Scientist: The target is a bacterial protein annotated as containing the C-terminal domain of class II proline-tRNA ligase. The binder is a nanobody of 119 residues. I number both chains sequentially along the sequences given here.
Target sequence: MPERLDAFQAQLLEDAIARREQNSYRGVETIGELAEILDGSGGYVYTGWSGDPAVEERIKEETKGTLRCIPGEEFRSAEAPTKCIGGEGDATMEVVWARAY
Starting nanobody sequence: QVQLVESGGGLVQAGGSLRLSCGASGTILSGGEYGWYRQASGKQRELVASINTSGRTIYADSVKGRFTISRDNAKNTVYLQMNSLKPEDTAVYYCKALHPVKGDITRYWGQGTQVTVSS

Modelled complex:
């Protein structure tokens, strides 16, 4: 592979990562904040979650957001969330919310 | 620089009403999610009500049916109408604004206004 092609591919990856991060929101603490992002620009919202399905159902009902994934190591927040979004209690994991298309 | 200024706090007897206002000082924000939070002495700060850019509202269970959040976008002002006040509503009330832009979240907090409800 020519060095020029490798450099071009590296630039495409850097651009894609930058675009993903401009559409990813971290440090979100309340359902109201989650709703603001999803009602506005949309994107991917990272929060703590206790694993309680009742919290997941409440978020879907109140924001139309759905749980998408547990982020891989390279995308996890630098500071792990300690509280579960939308409910009482501690987070046991970080998860990503978005609206379905 | 954005500053939020709360007003309308004070002393009121149980059963009474107050209306809190939160206005921007300096740079005017045209959107975002606004929330009212309160902190009673010795307790953690808690969400009371929030309203977002699309008009979606969320209320704490303890205030549902008694408190109403609203916004006047032309004045960049958010209001909290508090009816049927109880001594348990005594707290410092803080306004918060959240402004998400391209993957970043900025929060602004007011200095707080005291609400005291006498029995």
């Amino acid at each position: 592979m020519p060095e020029r092609l490798d450099a071009f591919q590296a630039q495409l990856l850097e651009d894609a990562i930058a675009r993903r991060e401009q559409n990813s929101y971290r440090g979100v603490e309340t359902i109201g904040e989650l709703a603001e992002i999803l009602d506005g620009s949309g994107g991917y919202v990272y929060t703590g979650w206790s694993g309680d399905p009742a919290v997941e159902e409440r978020i879907k009902e109140e924001t139309k957001g759905t749980l998408r994934c547990i982020p891989g190591e390279e995308f996890r927040s630098a500071e792990a969330p300690t509280k579960c979004i939308g409910g009482e209690g501690d987070a046991t994991m970080e998860v990503v919310w978005a609206r379905a298309y | 620089q954005v500053q939020l200024v709360e007003s309308g706090g004070g002393l009121v007897q149980a059963g009474g009403s107050l209306r809190l206002s939160c206005g921007a000082s300096g740079t005017i924000l045209s959107g975002g999610e606004y929330g009212w939070y309160r902190q009673a002495s010795g307790k953690q700060r808690e969400l009371v009500a929030s309203i977002n850019t699309s008009g979606r509202t969320i209320y704490a269970d303890s205030v549902k049916g008694r408190f109403t959040i609203s916004r006047d976008n032309a004045k960049n002002t958010v209001y909290l109408q508090m009816n049927s006040l109880k001594p348990e509503d005594t707290a410092v009330y803080y306004c918060k604004a959240l402004h998400p832009v391209k993957g970043d979240i900025t929060r602004y907090w007011g200095q707080g206004t005291q609400v005291t409800v006498s029995s």
How does the starting design sit?

Colleague: It lies on a strongly acidic surface, with all three CDR loops taking part. In CDR3, the binder's Lys96 and Arg107 both form salt bridges with the target's Glu33, and Leu98 packs against that same residue. Pro100 rests on the target's Tyr25, Glu36 and Ile37, and Ile105 on Tyr25 and Val28. Gly103 pairs backbone to backbone with the target's Gln22. In CDR2, Thr53 hydrogen-bonds to the target's Glu36, Arg56 forms a salt bridge with Asp39, and Ile58 packs on Ile31. One oddity is in CDR1, where the binder's own Glu33 sits close to the target's Glu33, like charge near like. Everything we discuss, the structures and the binding effects alike, comes from computation; none of it has been measured.

Scientist: Start with CDR3. Give me a call on valine in place of Ile105 together with asparagine in place of Arg107: keep, cut, or indifferent?

Colleague: Cut; predicted binding worsens by a large margin, so the starting design remains the best design so far. Before the mutations, Ile105 packs on the target's Tyr25 and Val28, while Arg107 bonds to the backbone of Gly27, packs on Glu29 and pairs with Glu33. The mutant has no reliable modelled placement, so there are no new contacts to read. Asparagine has no positive charge to offer Glu33, which probably hurts, but the two mutations aren't separated.

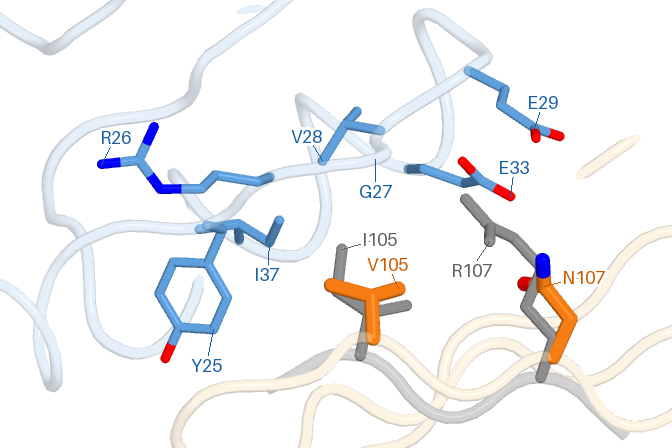
Valine in place of Ile105 and asparagine in place of Arg107, laid onto the earlier design's pose, with the old side chains gray, the new ones orange and target residues including Tyr25, Val28, Glu29 and Glu33 blue. These views use one predicted model apiece and draw its polar contacts as dashes; the description keeps to bonds found in a majority of the models.

Scientist: Now CDR1 and CDR2: proline in place of Gly32 and alanine in place of Asn52. Does this mutant weaken or strengthen the association of the binder with the target?

Colleague: It strengthens it, by prediction, and becomes the best design so far. Oddly, contacts are lost. Asn52 packs on the target's Glu36 and hydrogen-bonds to Asp39, whereas Ala52 only grazes Glu36. Residue 32 has slight contact with Glu36 either way, and the binder's Glu33 no longer packs on the target's Gly32. The contacts don't explain the gain, and the mutations came as a pair.

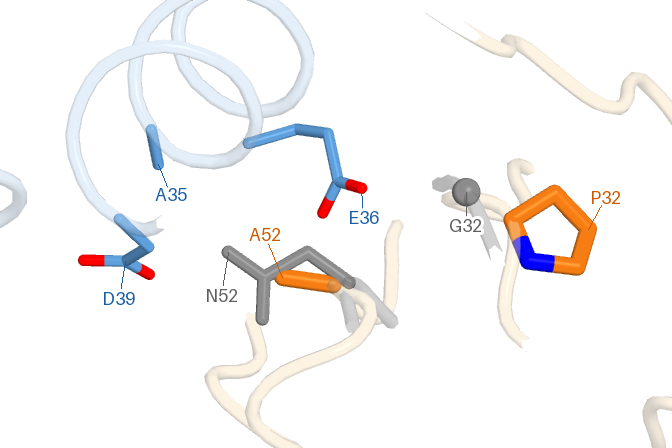
Alanine in place of Asn52 and proline in place of Gly32, with the target's Ala35, Glu36 and Asp39.

Scientist: The binder's Glu33 sits near acidic residues. Any binding benefit from serine in its place?

Colleague: None is predicted; it's a liability, and the best design so far stays. Ser33 still packs on the target's Glu36, but the whole pose shifts. Arg56 loses its bond to the backbone of Glu62, Pro100 its packing on Glu36, and Ile105 its packing on Val28. Leu98 picks up Glu36 in return. My inference is that serine is too small to hold the space glutamate filled.

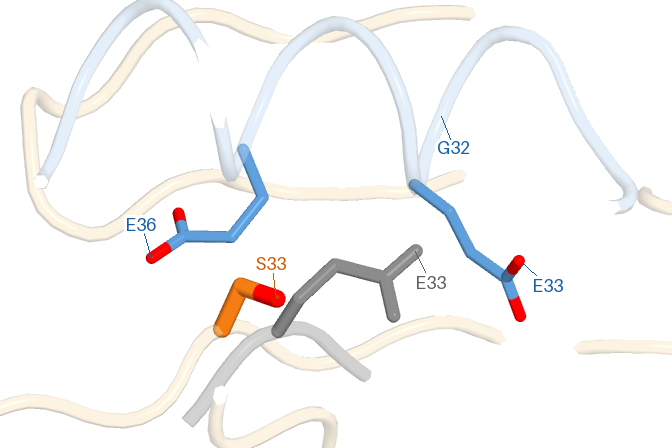
Serine in place of the binder's Glu33, with the target's Gly32, Glu33 and Glu36.

Scientist: Next, threonine in place of Ser50 in CDR2 and phenylalanine in place of Gly103 in CDR3. Does the pair confer improved recognition of the target?

Colleague: No, predicted recognition worsens severely, and the best design so far is unchanged. Thr50 does pack on the target's Glu36, where Ser50 made only slight contact with Gly32. But Gly103 gives up its backbone bonds to Gln22 and Tyr25, and Phe103 merely brushes Glu62. The pose shifts, and Lys102 also loses its backbone bond to Tyr25. A large ring replacing a glycine is the likelier culprit, though the pair was never split.

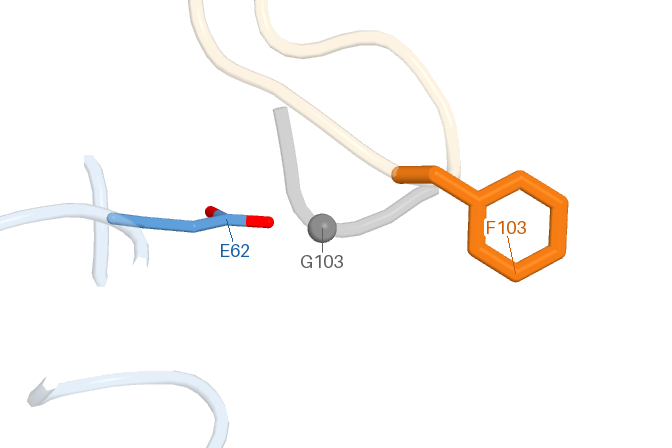
Phenylalanine in place of Gly103, with the old binder laid onto the new pose and the target's Glu62 shown.

Scientist: Leu98 is in the middle of CDR3. Does glutamine there make the binder–target association less stable?

Colleague: Yes, the association is predicted to become much less stable, so the mutation isn't carried forward. Leu98 packs on the target's Glu33, and with Gln98 the model finds no placement it can trust. This is a single mutation, so the cost belongs to it. Exchanging a greasy side chain for a polar one is the probable reason.

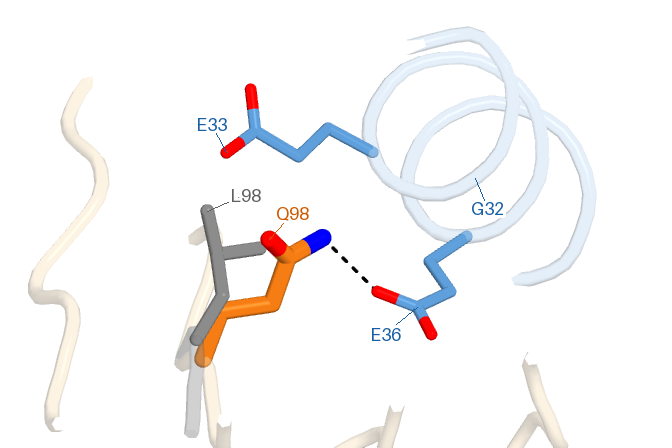
Glutamine in place of Leu98, with the target's Gly32, Glu33 and Glu36.

Scientist: Give me a call on serine in place of Ile58 in CDR2 with phenylalanine in place of Ile105 in CDR3: keep, cut, or indifferent?

Colleague: Cut; binding is expected to worsen, and the best design so far holds. Phe105 covers more of the target, touching Tyr25, Arg26 and Val28 where Ile105 packs on Val28 alone. Ser58, however, has no steady contact, so the packing on Ile31 is gone. Pro100 also comes off Tyr25. Serine is probably too short to replace isoleucine's contact, but Phe105 may share the blame.

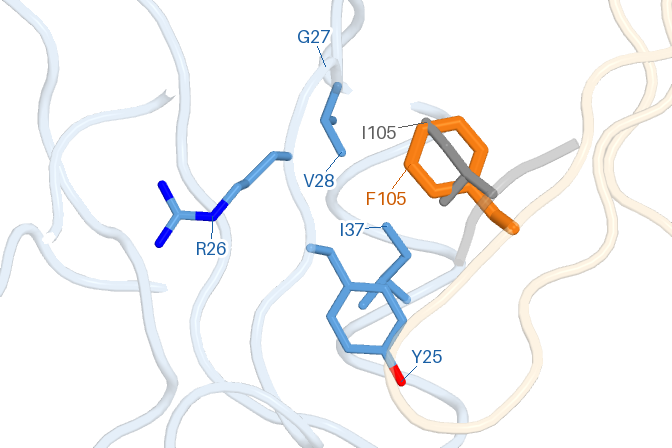
Phenylalanine in place of Ile105, with the target's Tyr25, Arg26, Gly27, Val28 and Ile37.

Scientist: What about arginine in place of Thr53 in CDR2 and isoleucine in place of Lys102 in CDR3? Does that mutant weaken or strengthen the association?

Colleague: It weakens it, with a large predicted loss, and the best design so far stands. Arg53 keeps the backbone hydrogen bond to the target's Glu36 but loses the one made by threonine's side chain. Ile102 packs on Gln22, Asn23 and Tyr25, yet the backbone bond from position 102 to Tyr25 disappears, as does Gly103's pairing with Gln22. It seems the added greasy contact doesn't repay the lost hydrogen bonds. Which mutation does more harm is unresolved.

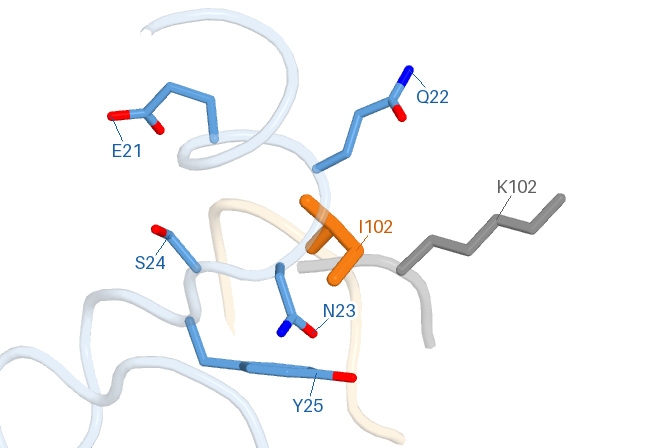
Isoleucine in place of Lys102, with the old binder laid onto the new pose and the target's Glu21, Gln22, Asn23, Ser24 and Tyr25 shown.

Scientist: Back to CDR1. Any binding benefit from aspartate in place of Leu29 plus asparagine in place of Pro32?

Colleague: No benefit and no harm, according to the prediction, so the best design so far is kept. Residue 29 has no steady contact with the target before or after, and residue 32 only grazes Glu36 in both versions. Nearby, the binder's Glu33 gains packing on the target's Gly32 and Glu33, while Ile105 loses Val28. With so little direct contact at either position, a flat result is unsurprising.

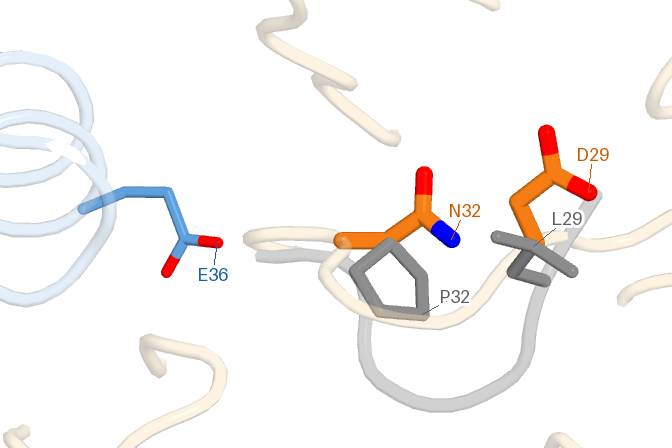
Asparagine in place of Pro32 and aspartate in place of Leu29, with the target's Glu36.

Scientist: Does tryptophan in place of Thr53, by itself, confer improved recognition of the target?

Colleague: No, modelled recognition worsens, and the best design so far keeps its place. Thr53 bonds to the target's Glu36 through both backbone and side chain; Trp53 has no steady contact at all. Arg56 also loses the backbone of Glu62, and Ile105 loses Val28. Tyr37 gains a hydrogen bond to Thr30 and Leu98 reaches Glu36, but that isn't enough. Tryptophan is likely too bulky for a spot that suits a small polar residue.

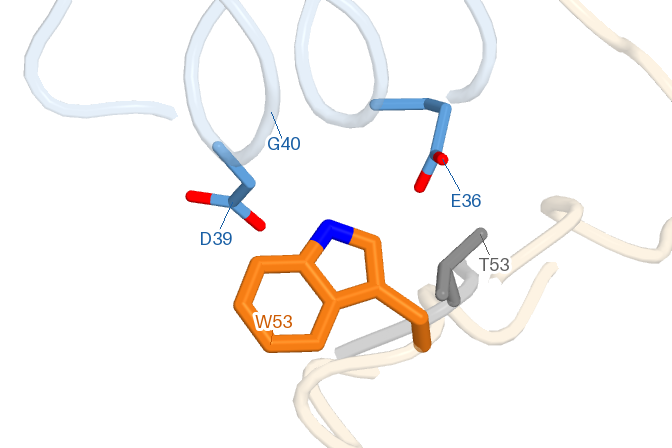
Tryptophan in place of Thr53, with the target's Glu36, Asp39 and Gly40.

Scientist: In CDR3 again, tyrosine in place of Val101 and asparagine in place of Arg107. Does this make the association less stable?

Colleague: Yes, much less stable by prediction, so the best design so far is untouched. Val101 has only slight contact with the target's Tyr25, while Arg107 holds the Gly27 backbone, Glu29 and Glu33. The mutant's placement is too uncertain to interpret. Losing arginine's charge beside two glutamates is the plausible reason, but Tyr101 can't be cleared.

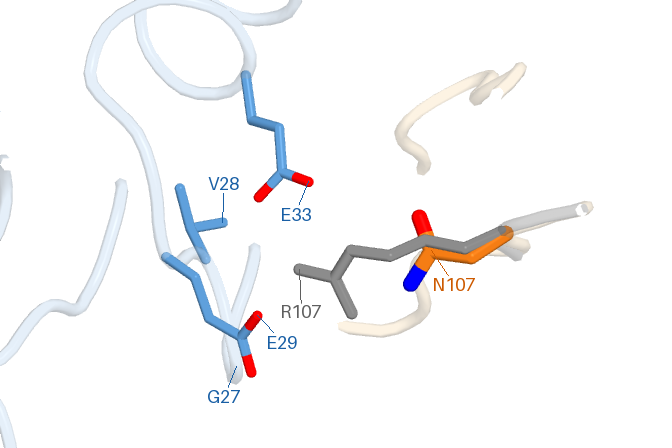
Asparagine in place of Arg107, laid onto the earlier design's pose, with the target's Gly27, Val28, Glu29 and Glu33.

Scientist: Give me a call on a triple mutant: glutamate in place of Ile58, phenylalanine in place of Leu98 and tyrosine in place of Ile105. Keep, cut, or indifferent?

Colleague: Cut; the model predicts far worse binding, and the best design so far remains. The originals pack on the target's Ile31, Glu33 and Val28 respectively. No dependable pose emerges for the triple, so the contacts can't say which mutation does the damage.

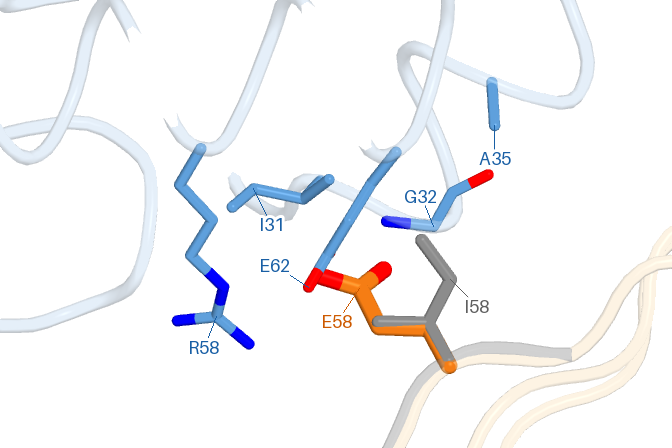
Glutamate in place of Ile58, laid onto the earlier design's pose, with the target's Ile31, Gly32, Ala35, Arg58 and Glu62.

Scientist: Another CDR3 triple: threonine in place of Pro100, alanine in place of Gly103 and asparagine in place of Arg107. Does it weaken or strengthen the association?

Colleague: It weakens it greatly, the prediction says, and the best design so far carries on. Three busy positions change at once: Pro100 packs on the target's Tyr25, Glu36 and Ile37, Gly103 bonds to Gln22 and Tyr25, and Arg107 grips Gly27, Glu29 and Glu33. The model can't place the result with confidence. Losing arginine's charge probably contributes, but the shares can't be divided.

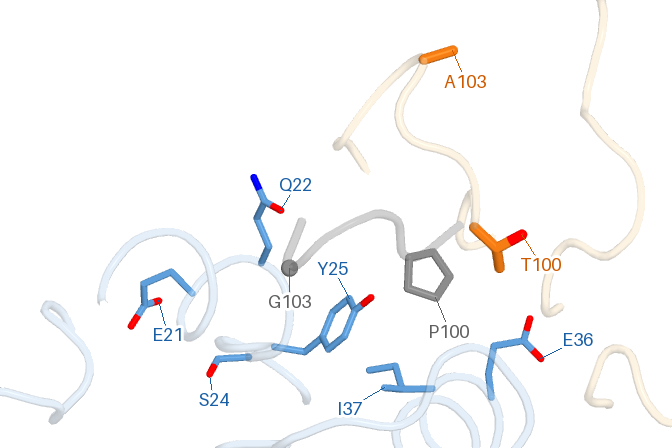
Threonine in place of Pro100 and alanine in place of Gly103, laid onto the earlier design's pose, with target residues including Gln22, Tyr25, Glu36 and Ile37.

Scientist: Any binding benefit from tyrosine in place of Thr53, tyrosine in place of Lys96 and arginine in place of Asp104?

Colleague: None; it's a serious predicted liability, and the best design so far stays put. Thr53 bonds to the target's Glu36 and Lys96 forms a salt bridge with Glu33, while Asp104 only skims Tyr25. Again there is no trustworthy pose. Tyrosine can't supply lysine's positive charge, a likely part of the cost, though all three mutations arrived together.

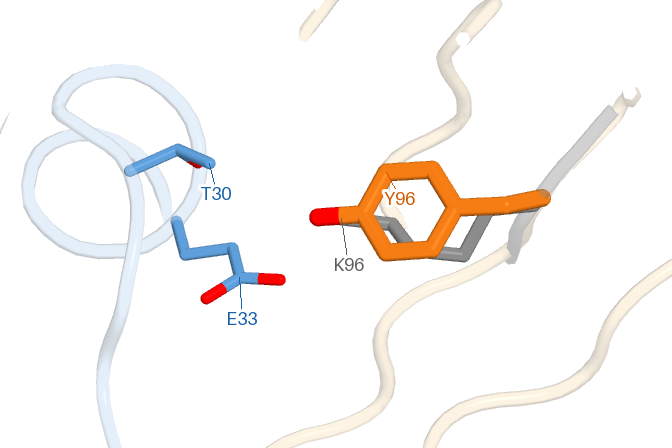
Tyrosine in place of Lys96, laid onto the earlier design's pose, with the target's Thr30 and Glu33.

Scientist: Now glutamate in place of Ile58, phenylalanine in place of Leu98 and arginine in place of Lys102. Does this triple confer improved recognition?

Colleague: Yes, recognition is predicted to improve, and this triple is the new best design so far. Glu58 gives up Ile31 but hydrogen-bonds to the backbone of Gly32 and forms a salt bridge with the target's Arg58, despite sitting near Glu62. Phe98 packs on Glu33, Glu36 and Ile37, where leucine reached only Glu33. Arg102 keeps the backbone bond to Tyr25 and adds a side-chain bond to Gln22. The larger aromatic surface at 98 may help, but credit belongs to the set. Glu58 and Phe98 also appeared in the failed triple with Tyr105, so those two alone don't guarantee a gain.

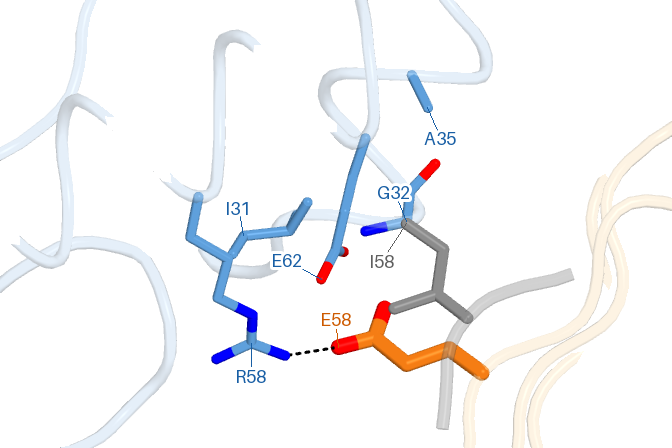
Glutamate in place of Ile58, with the target's Ile31, Gly32, Ala35, Arg58 and Glu62.

Scientist: Return to the binder's Glu33 in CDR1. Does leucine there make the association less stable?

Colleague: No, predicted stability is about the same, so the best design so far doesn't change. Leu33 packs on the target's Gly32 and Glu36, where glutamate packs on Glu36. Set beside the poorer serine mutant, this suggests that size matters more here than negative charge.

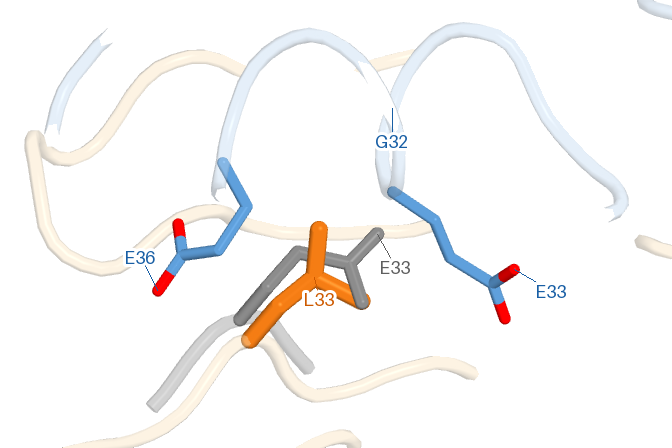
Leucine in place of the binder's Glu33, with the target's Gly32, Glu33 and Glu36.

Scientist: Give me a call on asparagine in place of Ser54 in CDR2: keep, cut, or indifferent?

Colleague: Indifferent; binding is predicted to be flat, and the best design so far stays as it is. Asn54 gains a hydrogen bond to the target's Asp39, which Ser54 scarcely touches. Meanwhile Arg56 loses its bond to the Glu62 backbone, and Glu58 loses its salt bridge with Arg58. The gain and the losses may simply offset each other.

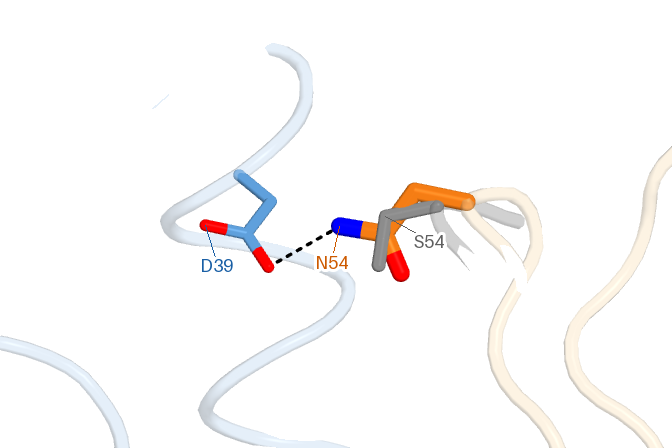
Asparagine in place of Ser54, with the target's Asp39.

Scientist: Does a mutant with alanine in place of Thr53 and glutamine in place of Gly103 weaken or strengthen the association?

Colleague: It weakens it, and the predicted drop is large; the best design so far survives. Ala53 has no steady contact, so both hydrogen bonds to the target's Glu36 vanish. Gln103 packs on Gln22 but loses the backbone bonds to Gln22 and Tyr25, and Arg102 loses its own to Tyr25. The binder's Glu33 does gain a hydrogen bond to Thr30. Alanine has no polar group to replace threonine's, a probable part of the loss, but the pair isn't separated.

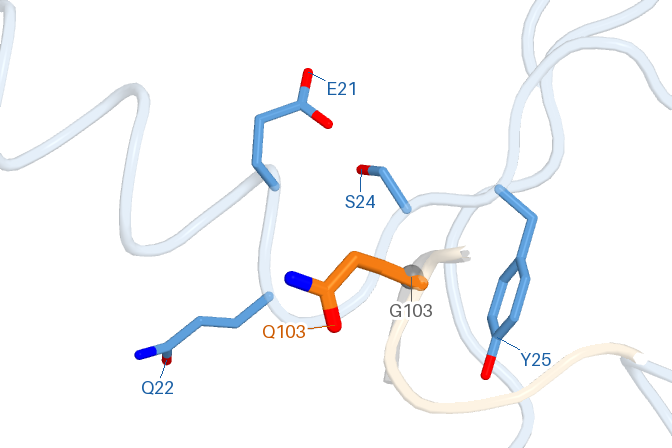
Glutamine in place of Gly103, with the target's Glu21, Gln22, Ser24 and Tyr25.

Scientist: Any binding benefit from asparagine in place of Pro32 in CDR1, on its own this time?

Colleague: Yes, a predicted benefit, and it becomes the best design so far. Asn32 grazes the target's Glu36 just as proline does; the only listed change is that the binder's Glu33 now packs on Gly32 as well. That is thin evidence for a cause. The same mutation was flat alongside Asp29 in an earlier background, so its value may depend on its surroundings.

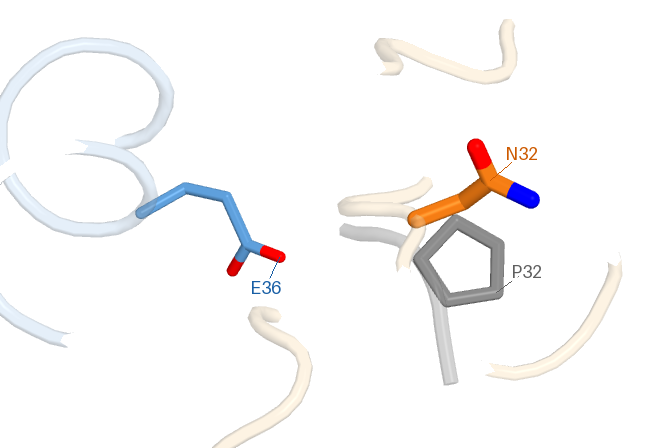
Asparagine in place of Pro32, with the target's Glu36.

Scientist: So where does the design end up?

Colleague: That mutant is the overall best, predicted to bind far better than the start. It differs by Asn32, Ala52, Glu58, Phe98 and Arg102.
Final nanobody sequence: QVQLVESGGGLVQAGGSLRLSCGASGTILSGNEYGWYRQASGKQRELVASIATSGRTEYADSVKGRFTISRDNAKNTVYLQMNSLKPEDTAVYYCKAFHPVRGDITRYWGQGTQVTVSS

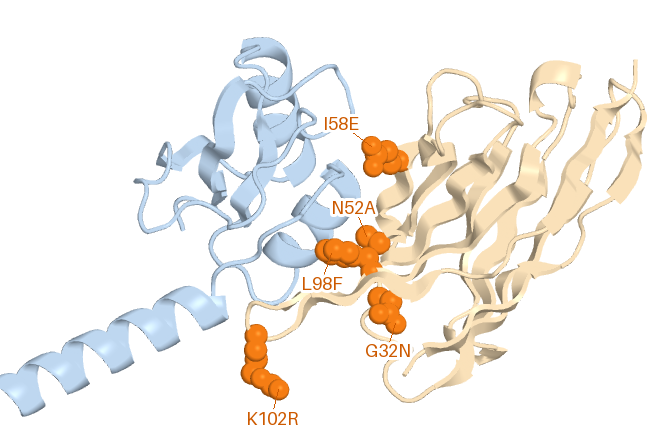
The whole final complex, with the target pale blue, the binder pale orange and the side chains that differ from the start as orange spheres.

Scientist: What does this target want from a binder?

Colleague: The predictions favor a CDR3 that combines positive charge, greasy packing and a close backbone fit. Lys96 and Arg107 answer the acidic Glu33, with Arg107 also meeting Glu29. Every mutant lacking either charge fares far worse, though always with other mutations present. Position 98 wants a greasy side chain: glutamine alone is very costly, while phenylalanine belongs to the successful triple. Pro100 packs on Tyr25, Glu36 and Ile37, and is best left alone on limited evidence.

Gly103 looks worth keeping for its backbone bonds to Gln22 and Tyr25. Phenylalanine, alanine and glutamine there all accompany large losses, never in isolation. Position 102 keeps its backbone bond to Tyr25 with lysine or arginine, but not with isoleucine. Ile105 is also safest unchanged, since valine, phenylalanine and tyrosine all appear only in losing combinations.

In CDR2, keep Thr53, small and able to hydrogen-bond to Glu36; tryptophan alone is worse, and arginine, tyrosine and alanine appear only in mutants that fare far worse. Arg56 reaches Asp39 and was never varied. Position 58 can take glutamate in the right company, while serine loses contact. Position 54 tolerates serine or asparagine.

In CDR1, position 33 accepts glutamate or leucine but not serine, and position 32 does best with asparagine in the final background, for reasons the contacts leave open. Above all, avoid stripping positive charge from CDR3, putting a polar side chain at 98, or trading backbone hydrogen bonds for extra bulk.